# Fitting a nanobody to a Bradyrhizobium phage tail protein

How does a binder cover a surface that is both oily and acidic? This site on a phage tail protein from Bradyrhizobium mixes aromatic and aliphatic side chains with carboxylates and loop backbone. Burying the oily groups pays, while burying polar groups costs energy unless they find partners.

Every structure and outcome here comes from a model's assessment of the interface, with nothing measured.

The target: MPVGEYVSPDGRLKFLVTCPDGDWTVGFDGFPWHTHGSILAELSGQDEISAVERFLADLIGNVSVIALTRISGELTSVWVTDDPQGALRDCRKYGQDDETVEFRLWNGTRVDI

The starting nanobody: EVQLVESGGGLVQPGRSLTLSCAASGFTASKVIMGWYRQAPGKQRELVAAILGGITQYADSVKGRFTISRDNAKNSIYLQMNSLRPEDTALYYCALDSSRGIPYDYRSAKYWGQGTQVTVSS

In silico complex, binder last:
């Protein structure tokens, strides 16, 4: 069972894997974005545990791109994006004037768009 | 080309119902997470409901009153809004989610439609 807390190498992000009442739920501690094992399974065609394990492996293995949104310099949102170019475009089009988005890997490496 | 077109908004009295529609083109709606979001004046866009396959999620404020659904033949999603309240007044949008998640923060959604206004007022 992959239940646990996973802290990024630079100590700046904590990813939580929980399974309350059998509902696999994963996301970044302190931020509203999350996903569920059922959703990951539906998208991948795998069973829920395998889908969660693959998602986690991609995250901590520095495959997944993490988006970080700041408003007036304060981090307000963290999520995993499959389309960082689209996320940047949407931040510029729909975001507040002092809103920015940046991208990184789990290990802290900056992803330039 | 990905396009999303919302329709079905209007002015209704409290306690009444509306059905919103979102027609999708340029992708298969059943294979992505799609959602309904709303933005009231002076507020940020917020998630109302999301759907992937047979899986649905709802904001706490609309649970039991709103129902999201999908029609694969029409490549469309719908939002059935029952027992409408003045606080449901907003511009309603549909969008794809680019994050494989249920974003209570709208920033992971993309390819927004133009929005359809729902006004609940006596």
């Amino acid at each position: 069972m992959p239940v646990g807390e996973y802290v990024s190498p630079d100590g700046r992000l904590k990813f939580l894997v929980t399974c309350p009442d059998g509902d696999w739920t994963v996301g970044f501690d302190g931020f509203p974005w999350h996903t569920h094992g059922s959703i990951l399974a539906e998208l991948s065609g795998q069973d829920e545990i395998s889908a969660v394990e693959r998602f986690l492996a991609d995250l901590i293995g520095n495959v997944s791109v993490i988006a970080l949104t700041r408003i007036s310099g304060e981090l307000t949102s963290v999520w995993v994006t499959d389309d960082p170019q689209g996320a940047l475009r949407d931040c510029r089009k729909y975001g507040q004037d002092d809103e920015t988005v940046e991208f990184r890997l789990w290990n802290g490496t900056r992803v330039d768009i | 080309e990905v396009q999303l077109v919302e329709s079905g908004g209007g002015l209704v009295q409290p306690g009444r119902s509306l059905t919103l529609s979102c027609a999708a083109s340029g992708f298969t709606a059943s294979k992505v997470i799609m959602g309904w979001y709303r933005q009231a004046p002076g507020k940020q866009r917020e998630l109302v409901a999301a759907i992937l396959g047979g899986i649905t999620q709802y904001a706490d404020s609309v649970k039991g009153r709103f129902t999201i659904s999908r029609d694969n033949a029409k490549n469309s999603i719908y939002l059935q809004m029952n027992s409408l309240r003045p606080e449901d007044t907003a511009l309603y949008y549909c969008a794809l989610d680019s994050s494989r998640g249920i974003p209570y923060d709208y920033r992971s959604a993309k390819y927004w439609g133009q929005g359809t206004q729902v006004t609940v007022s006596s």

Numbering is sequential along each chain. The nanobody makes most of its contacts through its third binding loop, CDR3. We compare each variant with the baseline, the best design so far.

## 1. L52→H and I102→V

With L52→H in CDR2 and I102→V in CDR3, predicted binding is essentially unchanged. Histidine keeps leucine's contact with target I39 but gives up E42 and L43. Valine shifts from target I39 to H34 and preserves the backbone hydrogen bond to H34. Other contacts rearrange, with binder I33 reaching target L43, which may compensate. We keep the baseline.

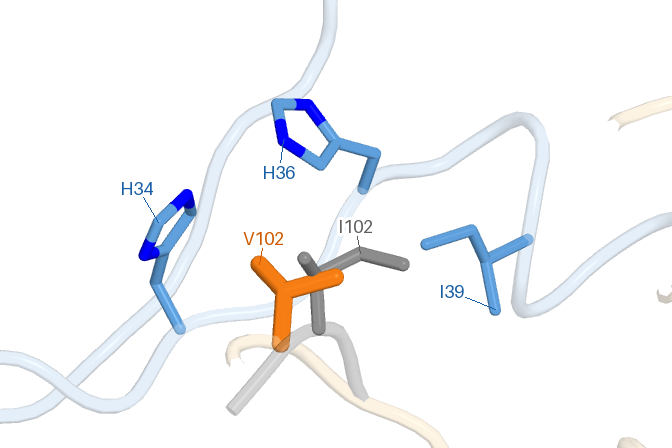
I102→V beside target H34, H36 and I39, with the old side chain gray, the new one orange and target residues blue. Only one of the repeated predictions is pictured each time, with dashes for its possible hydrogen bonds; a bond that most other predictions lack is treated as absent in the text.

## 2. R100→L and G101→Y

Pairing R100→L with G101→Y in CDR3 gives a predicted loss. Arginine lies against target L43 and F55 and forms a salt bridge with D82, while glycine skims target W33, H34 and T35. The variant cannot be placed reliably. Lost charge or added bulk could be responsible.

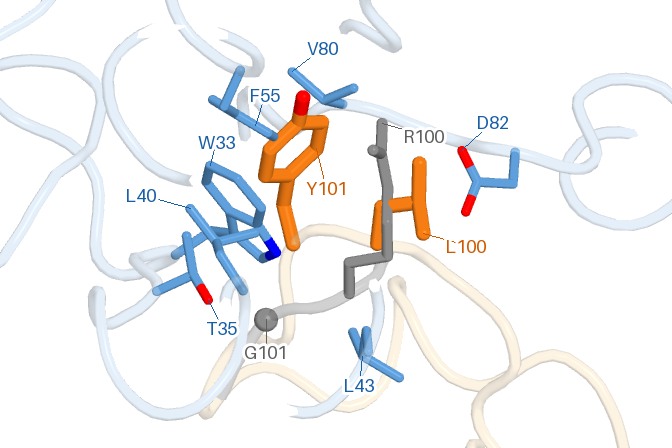
R100→L and G101→Y laid onto the baseline pose, near target W33, L43, F55 and D82.

## 3. P103→N

The CDR3 mutation P103→N brings a large predicted gain and joins the baseline. Proline only grazes target W33, whereas asparagine rests against it. The closer fit may explain the gain, perhaps helped by releasing proline's constraint on the backbone.

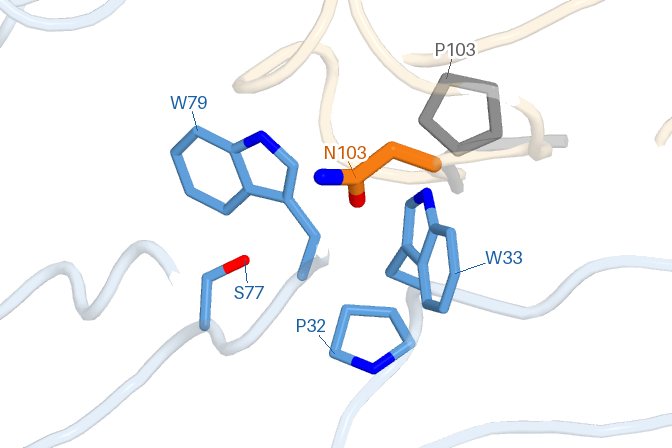
P103→N with target P32, W33, S77 and W79.

## 4. R100→H and S108→L

Predicted binding is much weaker with R100→H and S108→L, both in CDR3, and the model finds no convincing arrangement. Histidine, shorter and mostly neutral, probably cannot replace arginine's salt bridge to target D82. Leucine might also crowd target W79, which serine already touches.

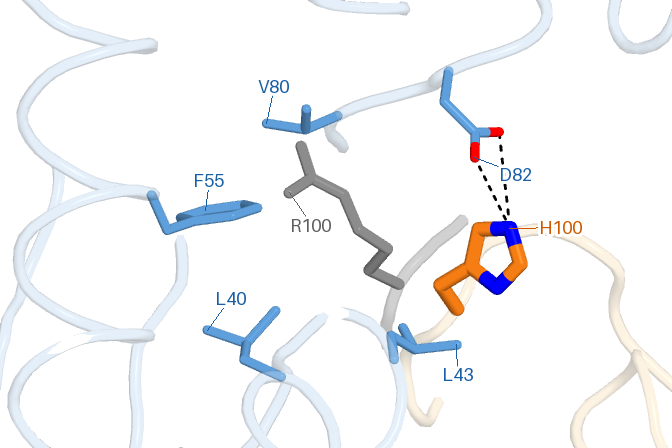
R100→H among target L40, L43, F55 and D82.

## 5. Y104→D

Y104→D in CDR3 leaves predicted binding about the same, so tyrosine stays. The ring lies against target H34, while aspartate touches target P32 instead. Tolerance of such different chemistry suggests that the ring contributes little.

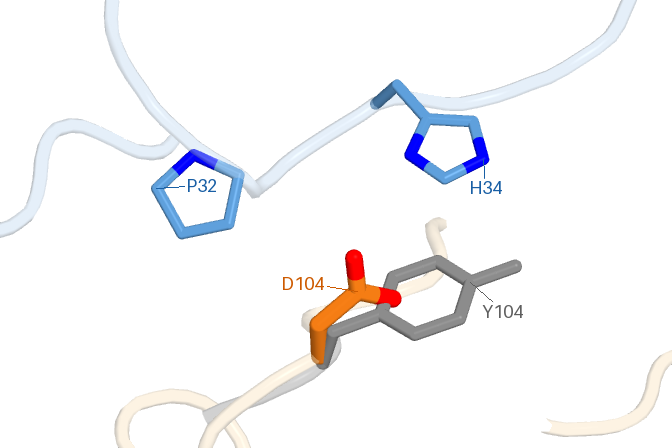
Y104→D beside target P32 and H34.

## 6. I102→H and A109→N

The CDR3 pair I102→H and A109→N is strongly disfavored by the calculation. In the baseline, isoleucine meets target I39 and bonds through its backbone to H34, while alanine just brushes target D90. The variant's placement is uncertain. A polar ring may suit the oily contact poorly, but we cannot separate the mutations.

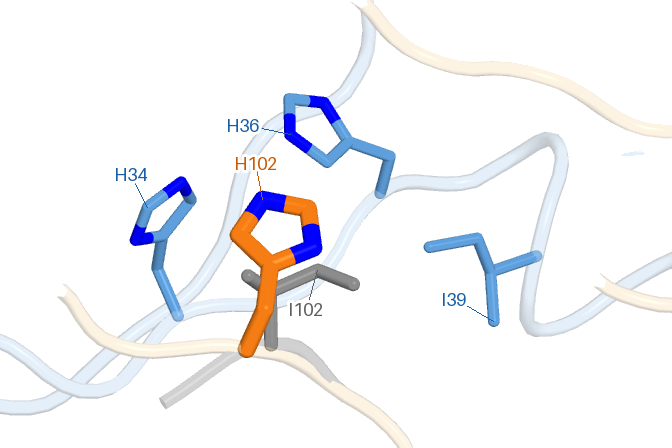
I102→H near target H34, H36 and I39.

## 7. R107→L

R107→L in CDR3 causes a large predicted loss. Arginine stretches across target T69 and W79 to form a salt bridge with E99. Leucine retains only a glancing contact with that glutamate. This position appears to need length and a polar tip.

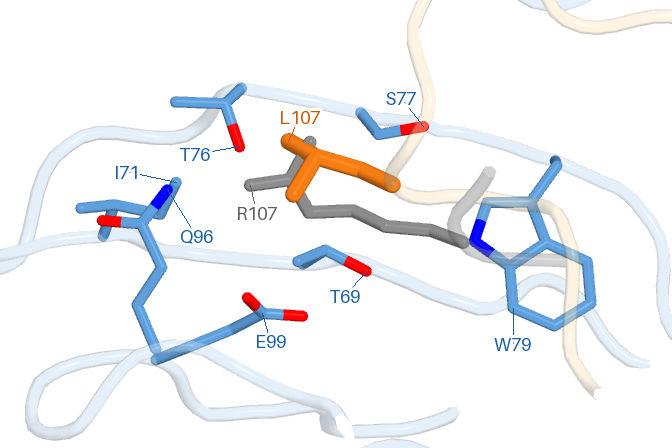
R107→L with target T69, W79 and E99.

## 8. L52→K and I102→Y

Combining L52→K with I102→Y sharply reduces predicted binding, and no dependable complex emerges. Both original side chains touch target I39, and leucine also meets E42 and L43. A charge and a large ring may be hard to accommodate on this partly oily helix face, though either could dominate.

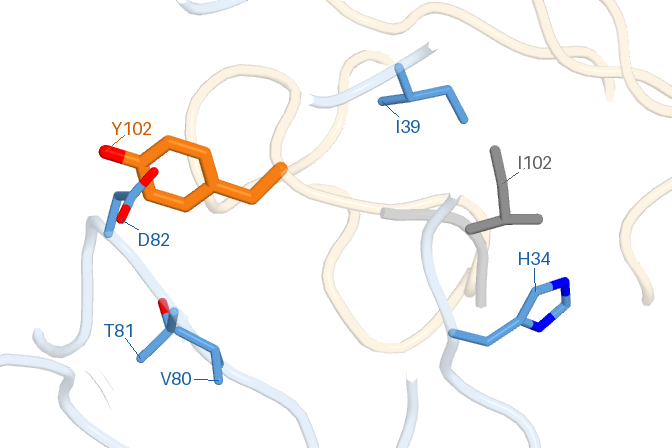
I102→Y laid onto the baseline pose, near target H34, I39 and D82.

## 9. S99→Y and N103→R

With S99→Y and N103→R in CDR3, predicted binding is far weaker. Serine and asparagine both sit against target W33, and serine hydrogen bonds to it. The larger replacements plausibly overfill this space, although the modelled complex is too uncertain to show that.

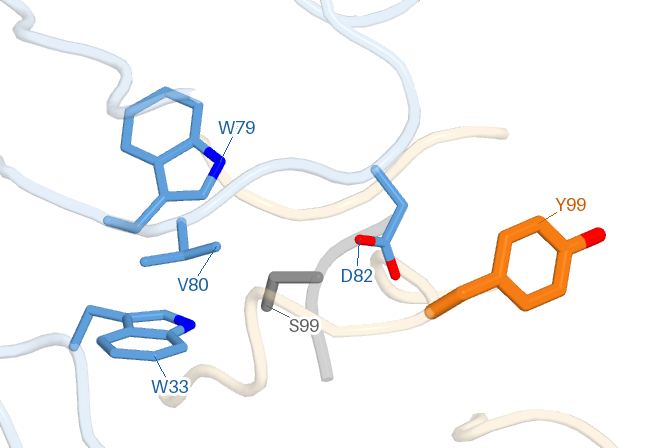
S99→Y laid onto the baseline pose, near target W33, W79 and D82.

## 10. Q57→Y and S108→G

The calculation favors Q57→Y in CDR2 together with S108→G, and both carry forward. Curiously, each position loses contact. Glutamine touches target H36, but tyrosine has no consistent partner, and glycine gives up most of serine's contact with target W79.

Elsewhere, binder Y106 settles against target D90, C91 and G95, while binder Q44 loses its hydrogen bond to target Q96. The benefit may come from the loop resettling, and neither mutation can take sole credit.

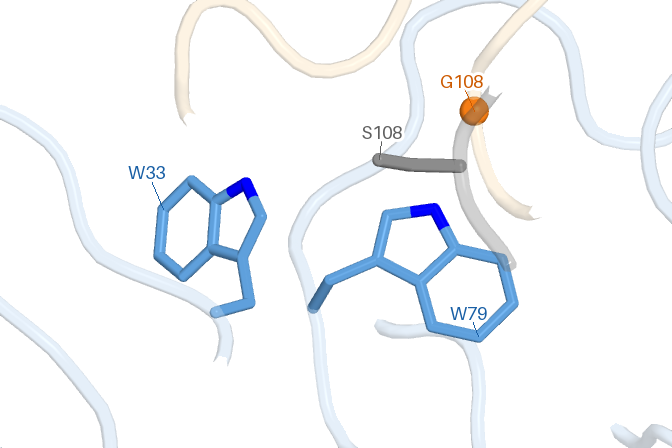
S108→G beside target W33 and W79.

## 11. I55→S and Y104→P

I55→S in CDR2 and Y104→P together improve predicted binding, giving us a new baseline. Serine trades isoleucine's packing against target S38 and I39 for a hydrogen bond to S38. Proline touches target P32, as tyrosine does in the preceding baseline. Either the new bond or a stiffer loop could account for this comparison.

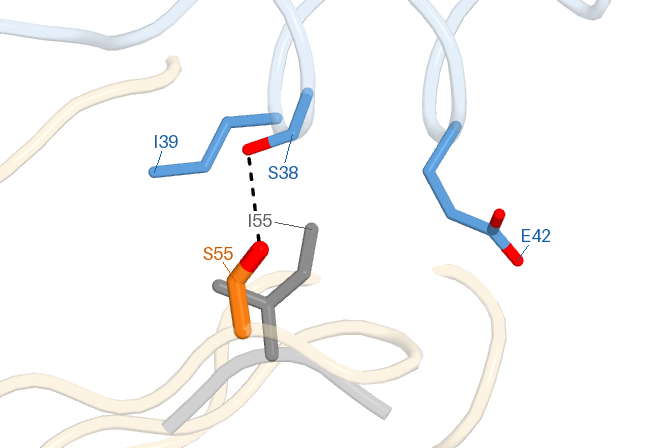
I55→S with target S38, I39 and E42.

## 12. R107→H

R107→H weakens predicted binding. Histidine still lies against target T69 and W79, but arginine's hydrogen bond to T69 disappears, and the salt bridge to target E99 becomes a hydrogen bond. Taken with the leucine variant, this suggests that a polar contact only partly replaces the charge pair.

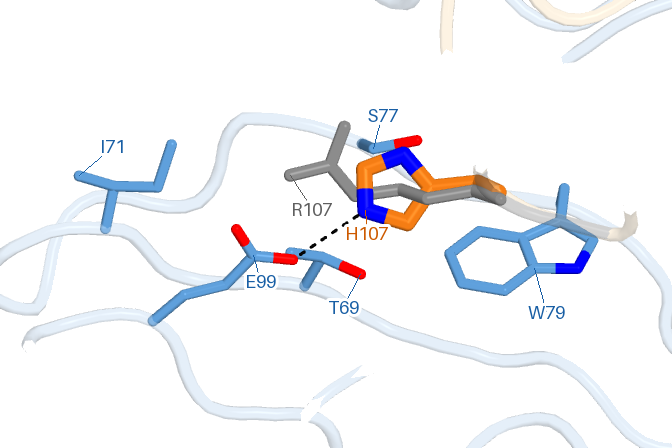
R107→H among target T69, W79 and E99.

## 13. S99→G

S99→G makes no appreciable difference to predicted binding, and serine stays. Glycine loses the hydrogen bond and packing with target W33, and only skirts L43 and D82. Meanwhile, binder Y57 reaches target H34 and binder R107 reaches target S77, possibly offsetting the loss.

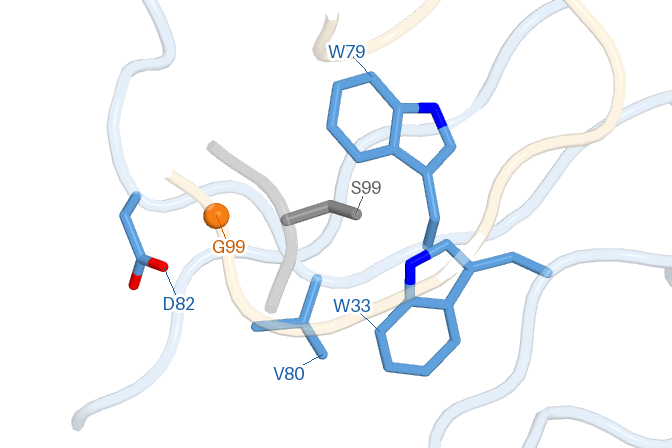
S99→G near target W33, W79 and D82.

## 14. R100→N and P104→D

A predicted loss follows R100→N with P104→D. Asparagine keeps the backbone hydrogen bond to target T35 and the contact with L43, but loses F55 and meets D82 with a hydrogen bond in place of the salt bridge. Aspartate, like proline, touches target P32. The contacts point toward position 100, though removing proline may also cost something.

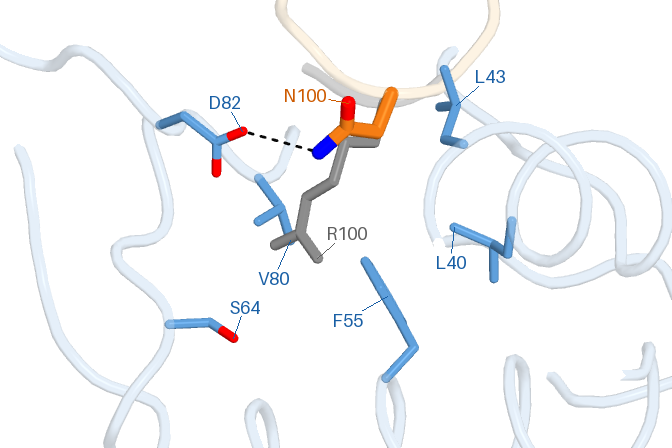
R100→N among target L43, F55 and D82.

## 15. N103→G

Predicted binding is reduced by N103→G. Glycine scarcely reaches target W33, against which asparagine rests. Since rigid proline and flexible glycine both fall short of asparagine, side-chain contact seems a better explanation than backbone freedom alone.

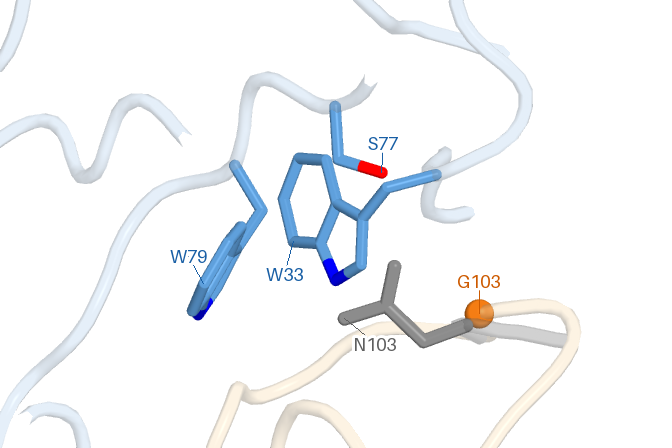
N103→G with target W33, S77 and W79.

## 16. S55→I

S55→I yields a predicted gain and enters the baseline. The restored isoleucine gives up the hydrogen bond to target S38 and again covers S38 and I39, suggesting that nonpolar packing is worth more here. This design differs from variant 10 only by Y104→P, so the gain in variant 11 is attributable to proline.

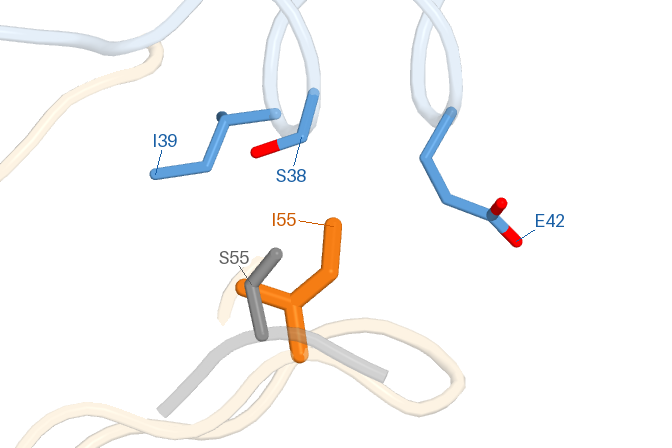
S55→I beside target S38, I39 and E42.

## 17. S98→T and G101→I

The calculation heavily disfavors S98→T with G101→I in CDR3 and gives no trustworthy placement. In the baseline, serine's backbone bonds to that of target D82, and glycine passes lightly over target W33, H34 and T35. Branched side chains may distort this close approach, although neither mutation is tested alone.

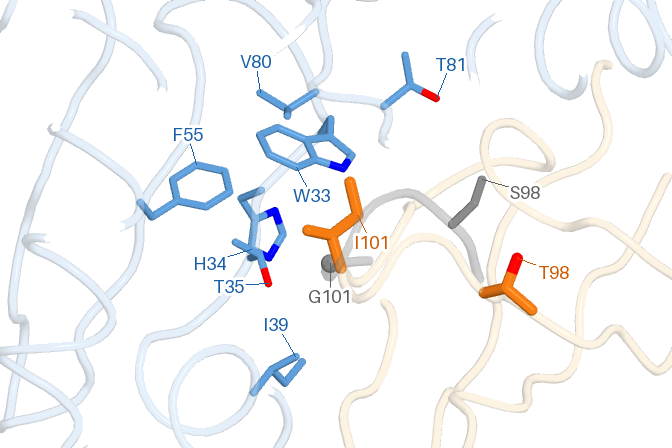
G101→I and S98→T near target W33, H34, T35 and T81.

## What this target wants from a binder

The best design is variant 16, with far stronger predicted binding than the start and a confidently modelled interface. It carries Q57→Y, P103→N, Y104→P and S108→G.

Its sequence: EVQLVESGGGLVQPGRSLTLSCAASGFTASKVIMGWYRQAPGKQRELVAAILGGITYYADSVKGRFTISRDNAKNSIYLQMNSLRPEDTALYYCALDSSRGINPDYRGAKYWGQGTQVTVSS

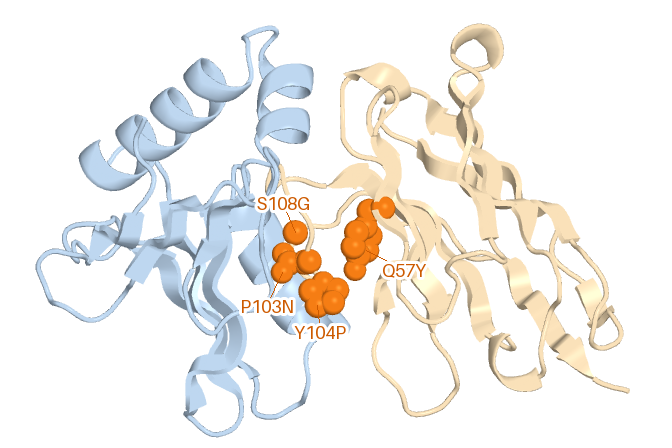
The final complex, with the target pale blue, the binder pale orange and side chains that differ from the start as orange spheres.

The predictions favor arginine at binder positions 100 and 107. Each answers both sides of our chemical problem, crossing nonpolar surface to reach a carboxylate: R100 meets target L43, F55 and D82, and R107 meets target W79 and E99.

Between them, the predictions favor asparagine at 103 against target W33 and proline at 104 against target P32. Binder positions 98 and 102 supply backbone hydrogen bonds. Aliphatic binder residues I33, L52, I55 and I102 surround target I39, with isoleucine preferred to serine at 55. Tyrosine at 57 and glycine at 108 are supported only as a pair, perhaps acting through binder Y106.

The predictions argue against shortening or neutralizing either arginine, or stripping the side chain from 103. They also caution against added bulk across binder positions 98 to 103, although that evidence comes from paired mutations.